Editing a minibinder against a bacterial DUF2384 domain-containing protein

The target is a bacterial DUF2384 domain-containing protein.

Target sequence: MDVSEKGKASREEVFRRAEEIFEDQTTAWLNSPIPALGGQIPAELLGTPEGIELVLKILGRIEYGVYS

Starting binder sequence: MKKEEKAEEALLEFIKRATGSDGDLHEVLKELLEKMAKKNGVDVDVDTMTNKEIIHAIRRIIKDHDVDAKELQKDMMEAMKEVAKRQ

Every structure and binding effect described here is a computer prediction, not a measurement.

Round 1 makes the edits T19L and D22W in the binder, and the variant scores below its parent, the starting design. Thr19, in the first helix, rests against target Ile62; leucine keeps that contact and also reaches target Arg61. Loop residue Asp22 only grazes the target's last residues, and tryptophan finds no lasting partner. Binder Glu8 and Arg59 also lose contacts with target Gln25, which may offset any gain.

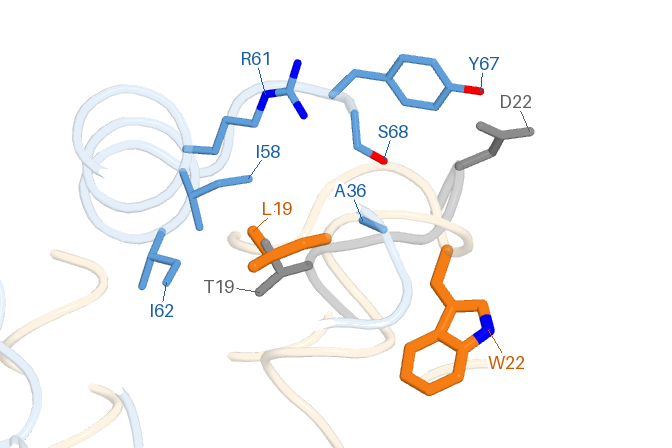
T19L and D22W near target Arg61, Ile62, Tyr67 and Ser68, with old side chains gray, new ones orange and target residues blue. The close-ups each come from a single predicted structure, whose polar contacts are dashed; only those that persist from model to model count as bonds in the text.

In round 2, R17Y and D24S together are predicted to be harmless, and the parent stays. Binder Arg17 merely brushes target Pro35, and binder Asp24, in a loop, brushes target Gly65. Neither replacement holds a contact, so there seems to be little to lose at these peripheral sites.

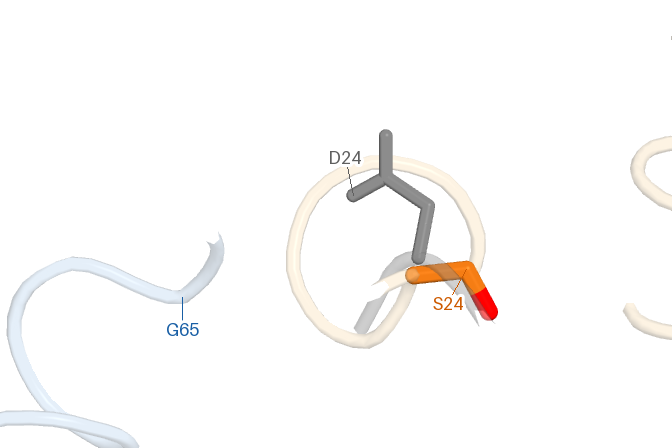
D24S beside target Gly65.

Round 3 pairs L12M with G20Y and is predicted to weaken binding greatly, leaving no reliable model of the complex. In the parent, Leu12 nestles against target Phe22, Ala28 and Trp29, while Gly20 lies just by target Ala36. Flexible methionine may fit the hydrophobic patch less well, or tyrosine may crowd a spot that held no side chain.

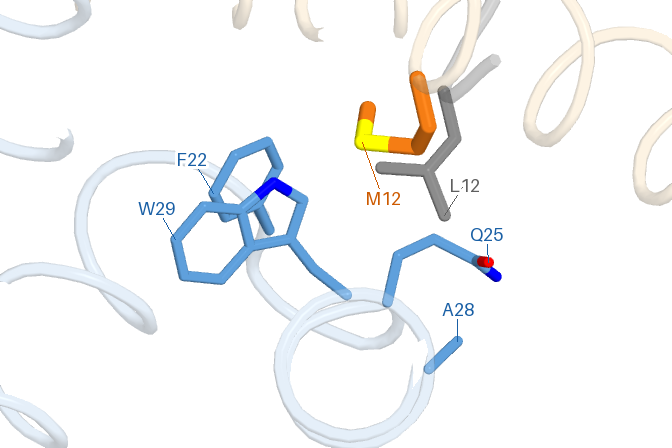
L12M among target Phe22, Gln25, Ala28 and Trp29.

Round 4 brings F14V, K16N and K52R, and the modelled interaction gets stronger. Binder position 14 has no steady contact before or after. Lys16 lies along target Trp29, Ser32 and Ile34 and hydrogen-bonds to Ser32; the shorter asparagine bonds to Trp29 instead and still touches Ile34. In the third helix, Arg52 keeps the lysine's salt bridge to target Glu20 and adds one to target Glu63, as its broad guanidinium group allows. Either polar change could explain the gain. All three edits pass into the new parent.

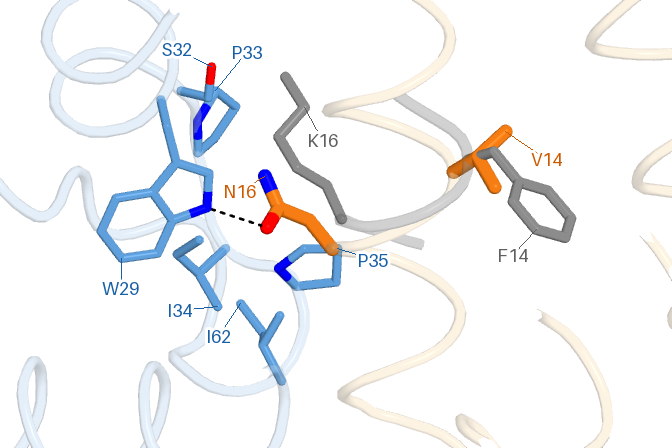
K16N and F14V, with target Trp29, Ser32, Pro33, Ile34, Pro35 and Ile62.

With T19A and G20P, round 5 scores below the parent. Thr19 now lies against target Ile58 and Arg61, whereas the smaller alanine touches only Ile62. Proline makes firmer contact with target Ala36 than glycine does, but it lacks a backbone NH and can distort a helix. Lost packing and helix strain are both plausible costs.

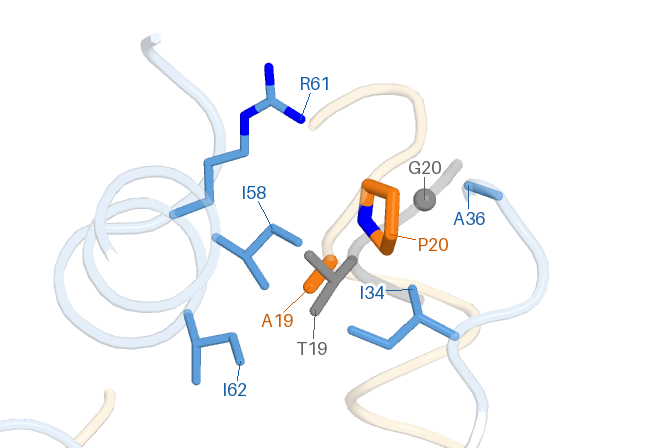
T19A and G20P near target Ile34, Ala36, Ile58, Arg61 and Ile62.

The edits of round 6, E8K and L12F, are predicted to be harmful. Lys8 leans on target Gln25 as the glutamate does, despite the reversed charge. Phe12 retains leucine's partners, target Phe22, Ala28 and Trp29, and extends to Gln25. Binder Ile55 and Arg59 gain contacts as well, so the contacts do not explain the decline.

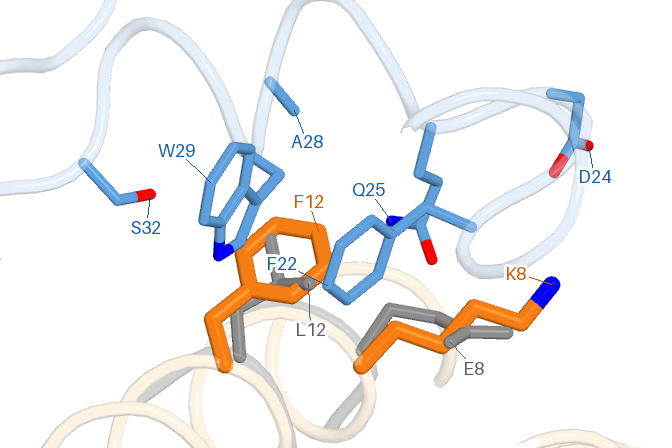
L12F and E8K, with target Phe22, Gln25, Ala28 and Trp29.

Round 7 combines I15S, H26I and H56N and scores far below the parent, with no dependable binding pose. Binder His26 only skims target Gly65, but Ile15 covers target Ile62, and His56 hydrogen-bonds to the backbone of target Glu20 and Ile21 while touching Glu23. Serine probably gives up the hydrophobic cover, and asparagine may be too short for those bonds.

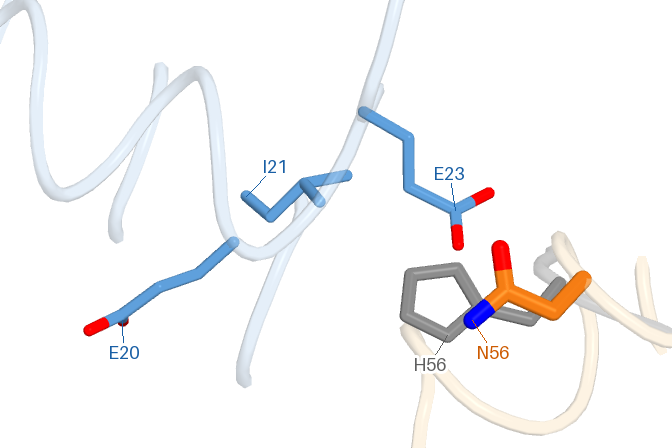
H56N, laid onto the parent's pose, beside target Glu20, Ile21 and Glu23.

Round 8 introduces E5Q and K74R, which are predicted to strengthen binding. Glu5, near the start of the first helix, has no stable partner, but glutamine hydrogen-bonds to target Gln25. Its amide has the same reach and can donate a hydrogen bond as well as accept one. Position 74, in the fourth helix, makes no steady contact either way, so Gln5 is the likelier contributor. Both edits are carried forward.

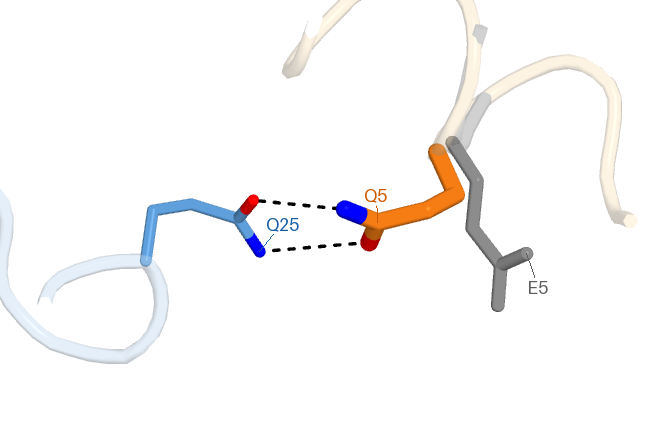
E5Q beside target Gln25.

In round 9, L12F, I15N and N16D make the modelled interaction much weaker, and no trustworthy pose emerges. These edits alter the face of the first helix that meets the target. Phenylalanine adds bulk by target Phe22 and Trp29, asparagine puts a polar group where Ile15 meets target Ile62, and aspartate brings a charge next to target Trp29 and Ile34. Any of them could be responsible.

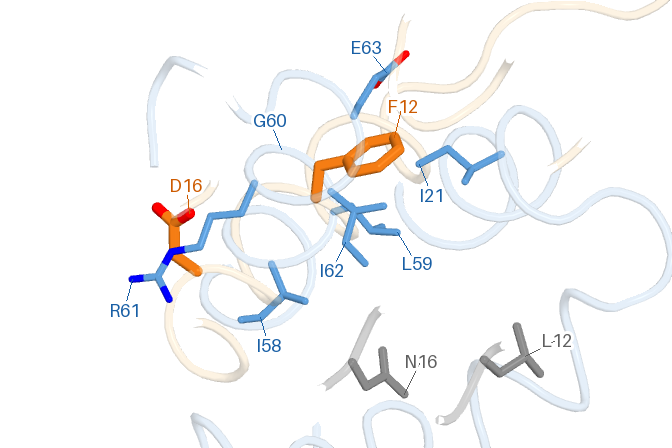
L12F and N16D, laid onto the parent's pose, with target Ile21, Ile58, Arg61, Ile62 and Glu63.

Round 10 tries Q5D, D24S and R52N, a set predicted to be very harmful. Asp5 loses the hydrogen bond to target Gln25, and Ser24 gives up a faint contact with target Gly65. Asn52, short and uncharged, hardly reaches target Glu20 and Glu63, both of which form salt bridges with Arg52. Losing that charge pairing probably accounts for much of the drop.

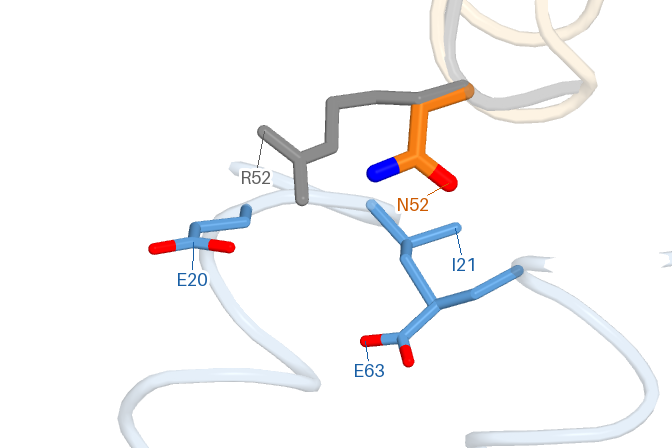
R52N near target Glu20, Ile21 and Glu63.

For Q5K and R17K, in round 11, the modelled interaction gets weaker. Lys17 grazes target Pro35 just as arginine does. Lys5 can donate hydrogen bonds, yet it does not keep the one to target Gln25, which suggests that glutamine's length and neutral amide matter.

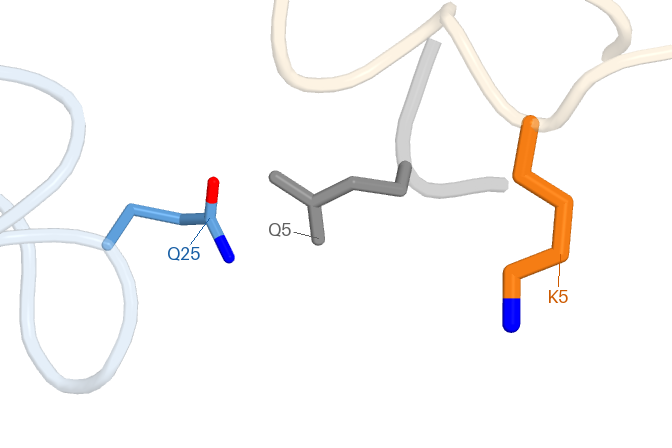
Q5K beside target Gln25.

Round 12, with T19V and R59A, scores about level with the parent, which is retained. Valine, similar in shape to threonine, stays against target Arg61 and Ile62 but leaves Ile58. Ala59 loses the arginine's salt bridges to target Glu23 and Asp24, and binder Gln5 loses its bond too. Meanwhile binder Leu12, Asn16 and Ile55 gain contacts with target Gln25, the Pro33 backbone and Ile21, respectively. These gains may compensate, or the bridges may be worth little.

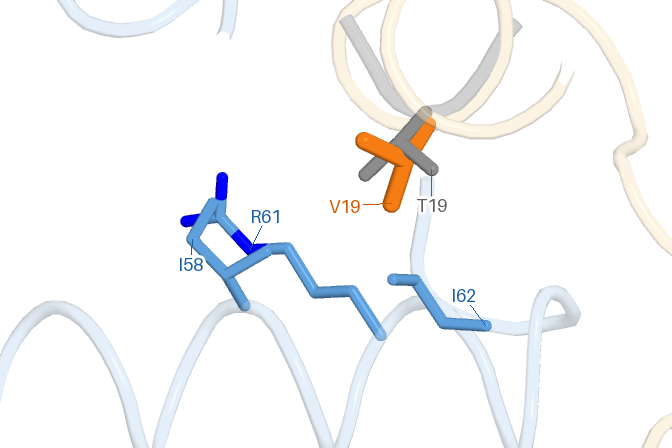
T19V against target Ile58, Arg61 and Ile62.

Round 13 makes E8D and L12D, and predicted binding weakens sharply, with no convincing pose. Asp8 shortens a side chain that rests on target Gln25. Asp12 replaces leucine with a carboxylate facing target Phe22, Ala28 and Trp29. Burying a charge in a hydrophobic patch is costly, so this is probably the more damaging edit.

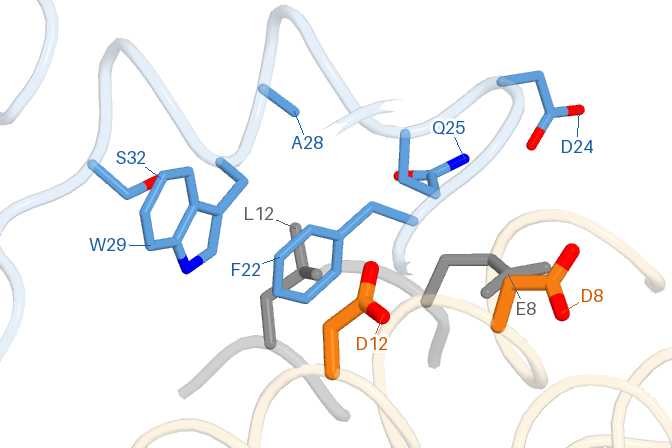
L12D and E8D, with target Phe22, Gln25, Ala28 and Trp29.

N16D and H56F, in round 14, score far below the parent, and the binder cannot be placed with confidence. Aspartate keeps the shape of Asn16 but sets a charge beside target Trp29 and Ile34. Phenylalanine keeps a ring at position 56 but lacks the nitrogens with which histidine can bond to the backbone of target Glu20 and Ile21. Both sites may need more than a similar shape.

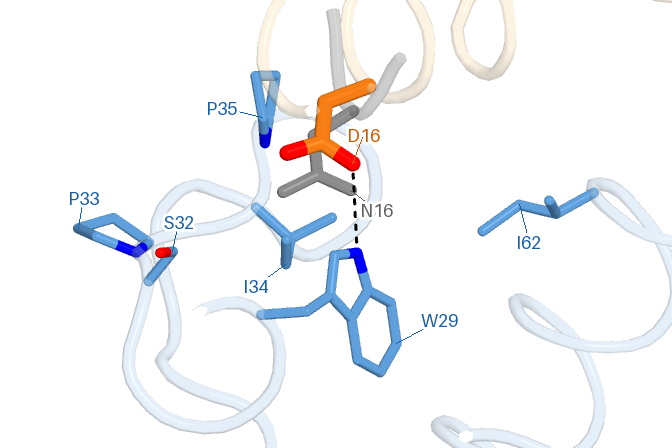
N16D near target Trp29, Ser32, Pro33 and Ile34.

In round 15, E8D with D24S is predicted to weaken binding. Asp8 still touches target Gln25, but binder Gln5 loses its hydrogen bond to that residue. Ser24 again lets go of target Gly65. Since D24S belongs to the harmless pair of round 2, the shortening at position 8 is the likelier cause.

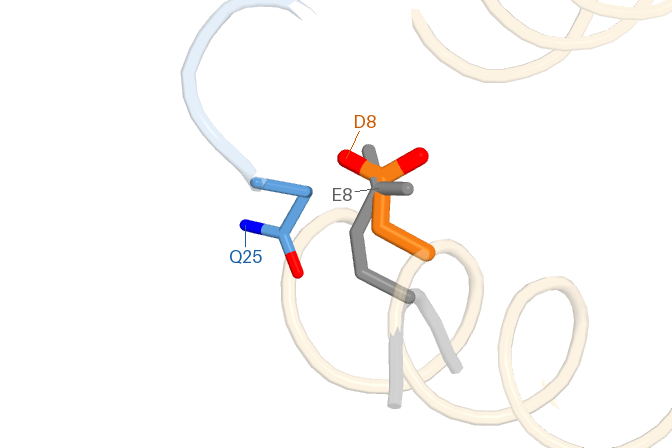
E8D beside target Gln25.

Round 16 joins Q5S to D24S and scores below the parent. The light contact with target Gly65 disappears as before, and Ser5 makes no bond to target Gln25. Serine's hydroxyl is capable of one but probably cannot span the distance that glutamine does.

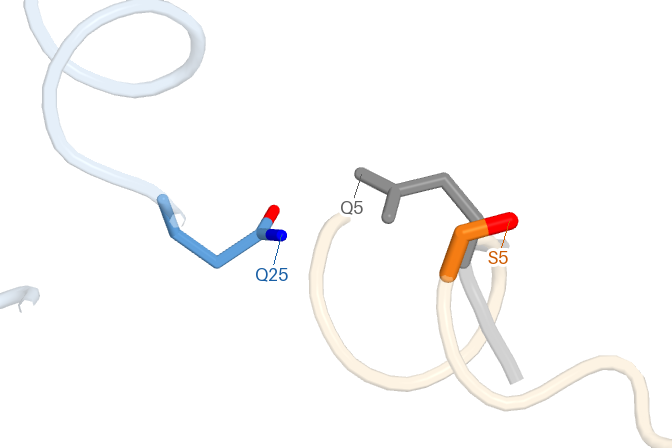
Q5S beside target Gln25.

Round 17 applies R17Y and T19I, and the pair is predicted to be helpful. Tyr17, like arginine, only brushes target Pro35. Thr19 touches target Ile58, Arg61 and Ile62; Ile19 stays against Ile62 and makes a backbone hydrogen bond with Arg61. Binder Asn16 gains a bond to the backbone of target Pro33, and binder Ile55 meets target Ile21. R17Y brought no gain in round 2, which points toward Ile19 without isolating it. Isoleucine keeps threonine's branching next to the backbone, absent in leucine and alanine, and offers more nonpolar surface than valine. This variant becomes the parent.

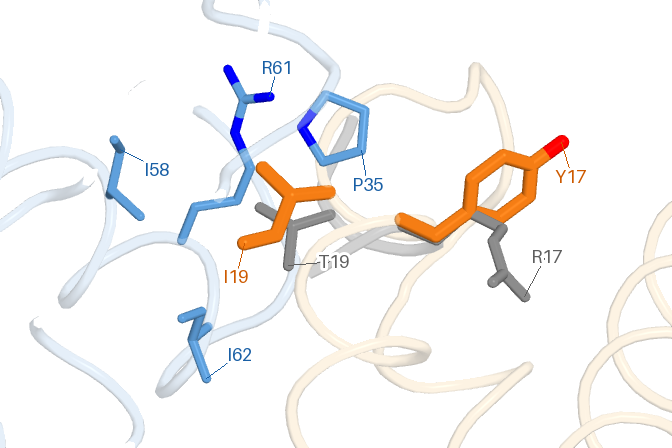
T19I and R17Y, with target Pro35, Ile58, Arg61 and Ile62.

With E8D and L25N, in round 18, the modelled interaction gets much weaker. Asp8 stays against target Gln25 and adds a backbone hydrogen bond. Leu25, in the binder's second helix, covers target Ile62; asparagine leaves it to bond with the backbone of target Arg61 and touch Gly65. Binder Gln5, Asn16 and Ile55 each lose a contact, though Leu12 and Ile15 gain some. The new polar bonds apparently cannot repay these losses.

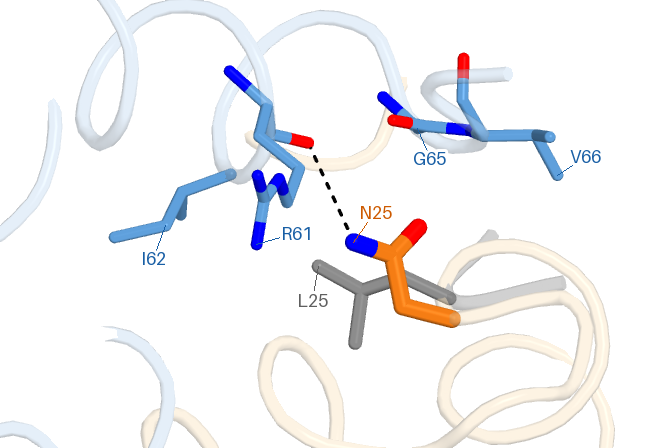
L25N near target Arg61, Ile62, Gly65 and Val66.

Round 19 tests E8L and A18V, which are predicted to be strongly harmful. Leu8 still contacts target Gln25, and binder position 18 has no steady contact in either form. Yet Gln5 loses its hydrogen bond and Asn16 loses its hold on target Pro33 and Ile34, despite a new salt bridge from binder Lys63 to target Asp24. The edits may shift how the first helix sits.

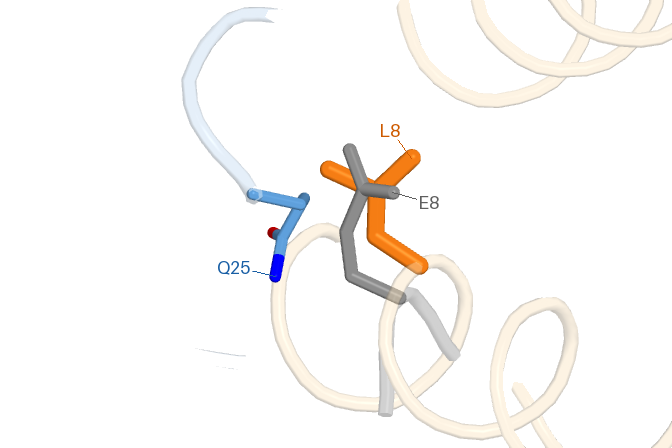
E8L beside target Gln25.

The best design is therefore that of round 17, carrying E5Q, F14V, K16N, R17Y, T19I, K52R and K74R. It scores far above the starting design, and its interface is predicted with confidence.

Final binder sequence: MKKEQKAEEALLEVINYAIGSDGDLHEVLKELLEKMAKKNGVDVDVDTMTNREIIHAIRRIIKDHDVDAKELQRDMMEAMKEVAKRQ

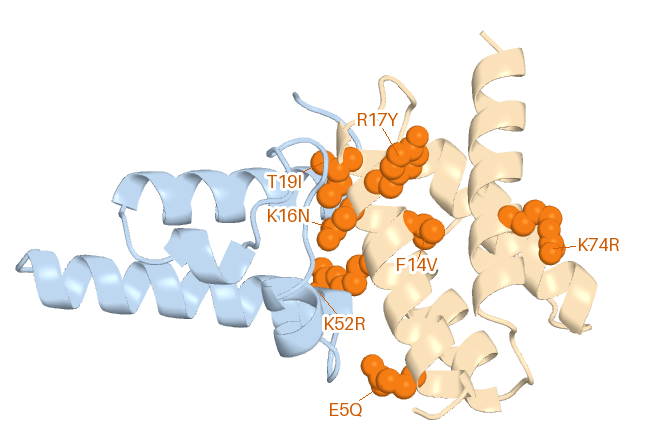
The final complex, with the target pale blue, the binder pale orange and side chains that differ from the start as orange spheres.

For this target, the predictions favor hydrophobic side chains of well-matched size at two patches. Binder Leu12 fits against target Phe22, Ala28 and Trp29, while binder Ile15, Ile19 and Leu25 gather around target Ile62. Binder Ile55 adds a contact with target Ile21.

Around these patches they favor specific polar groups. Binder Gln5 and Glu8 meet target Gln25, and binder Asn16 offers a neutral amide to target Trp29 and the Pro33 backbone. In the third helix, Asn51 and His56 hydrogen-bond to the target's backbone, and Arg52 bridges target Glu20 and Glu63. Binder Arg59 pairs with target Glu23 and Asp24 but appears more dispensable, and binder positions 17 and 24 seem tolerant.

The predictions argue against replacing Gln5, Glu8, Leu12, Gly20 or His56, against polar residues at 15 or 25, against aspartate at 16 and against removing the positive charge at 52. Because every round combines edits, each of these preferences is an inference from the variants as a whole.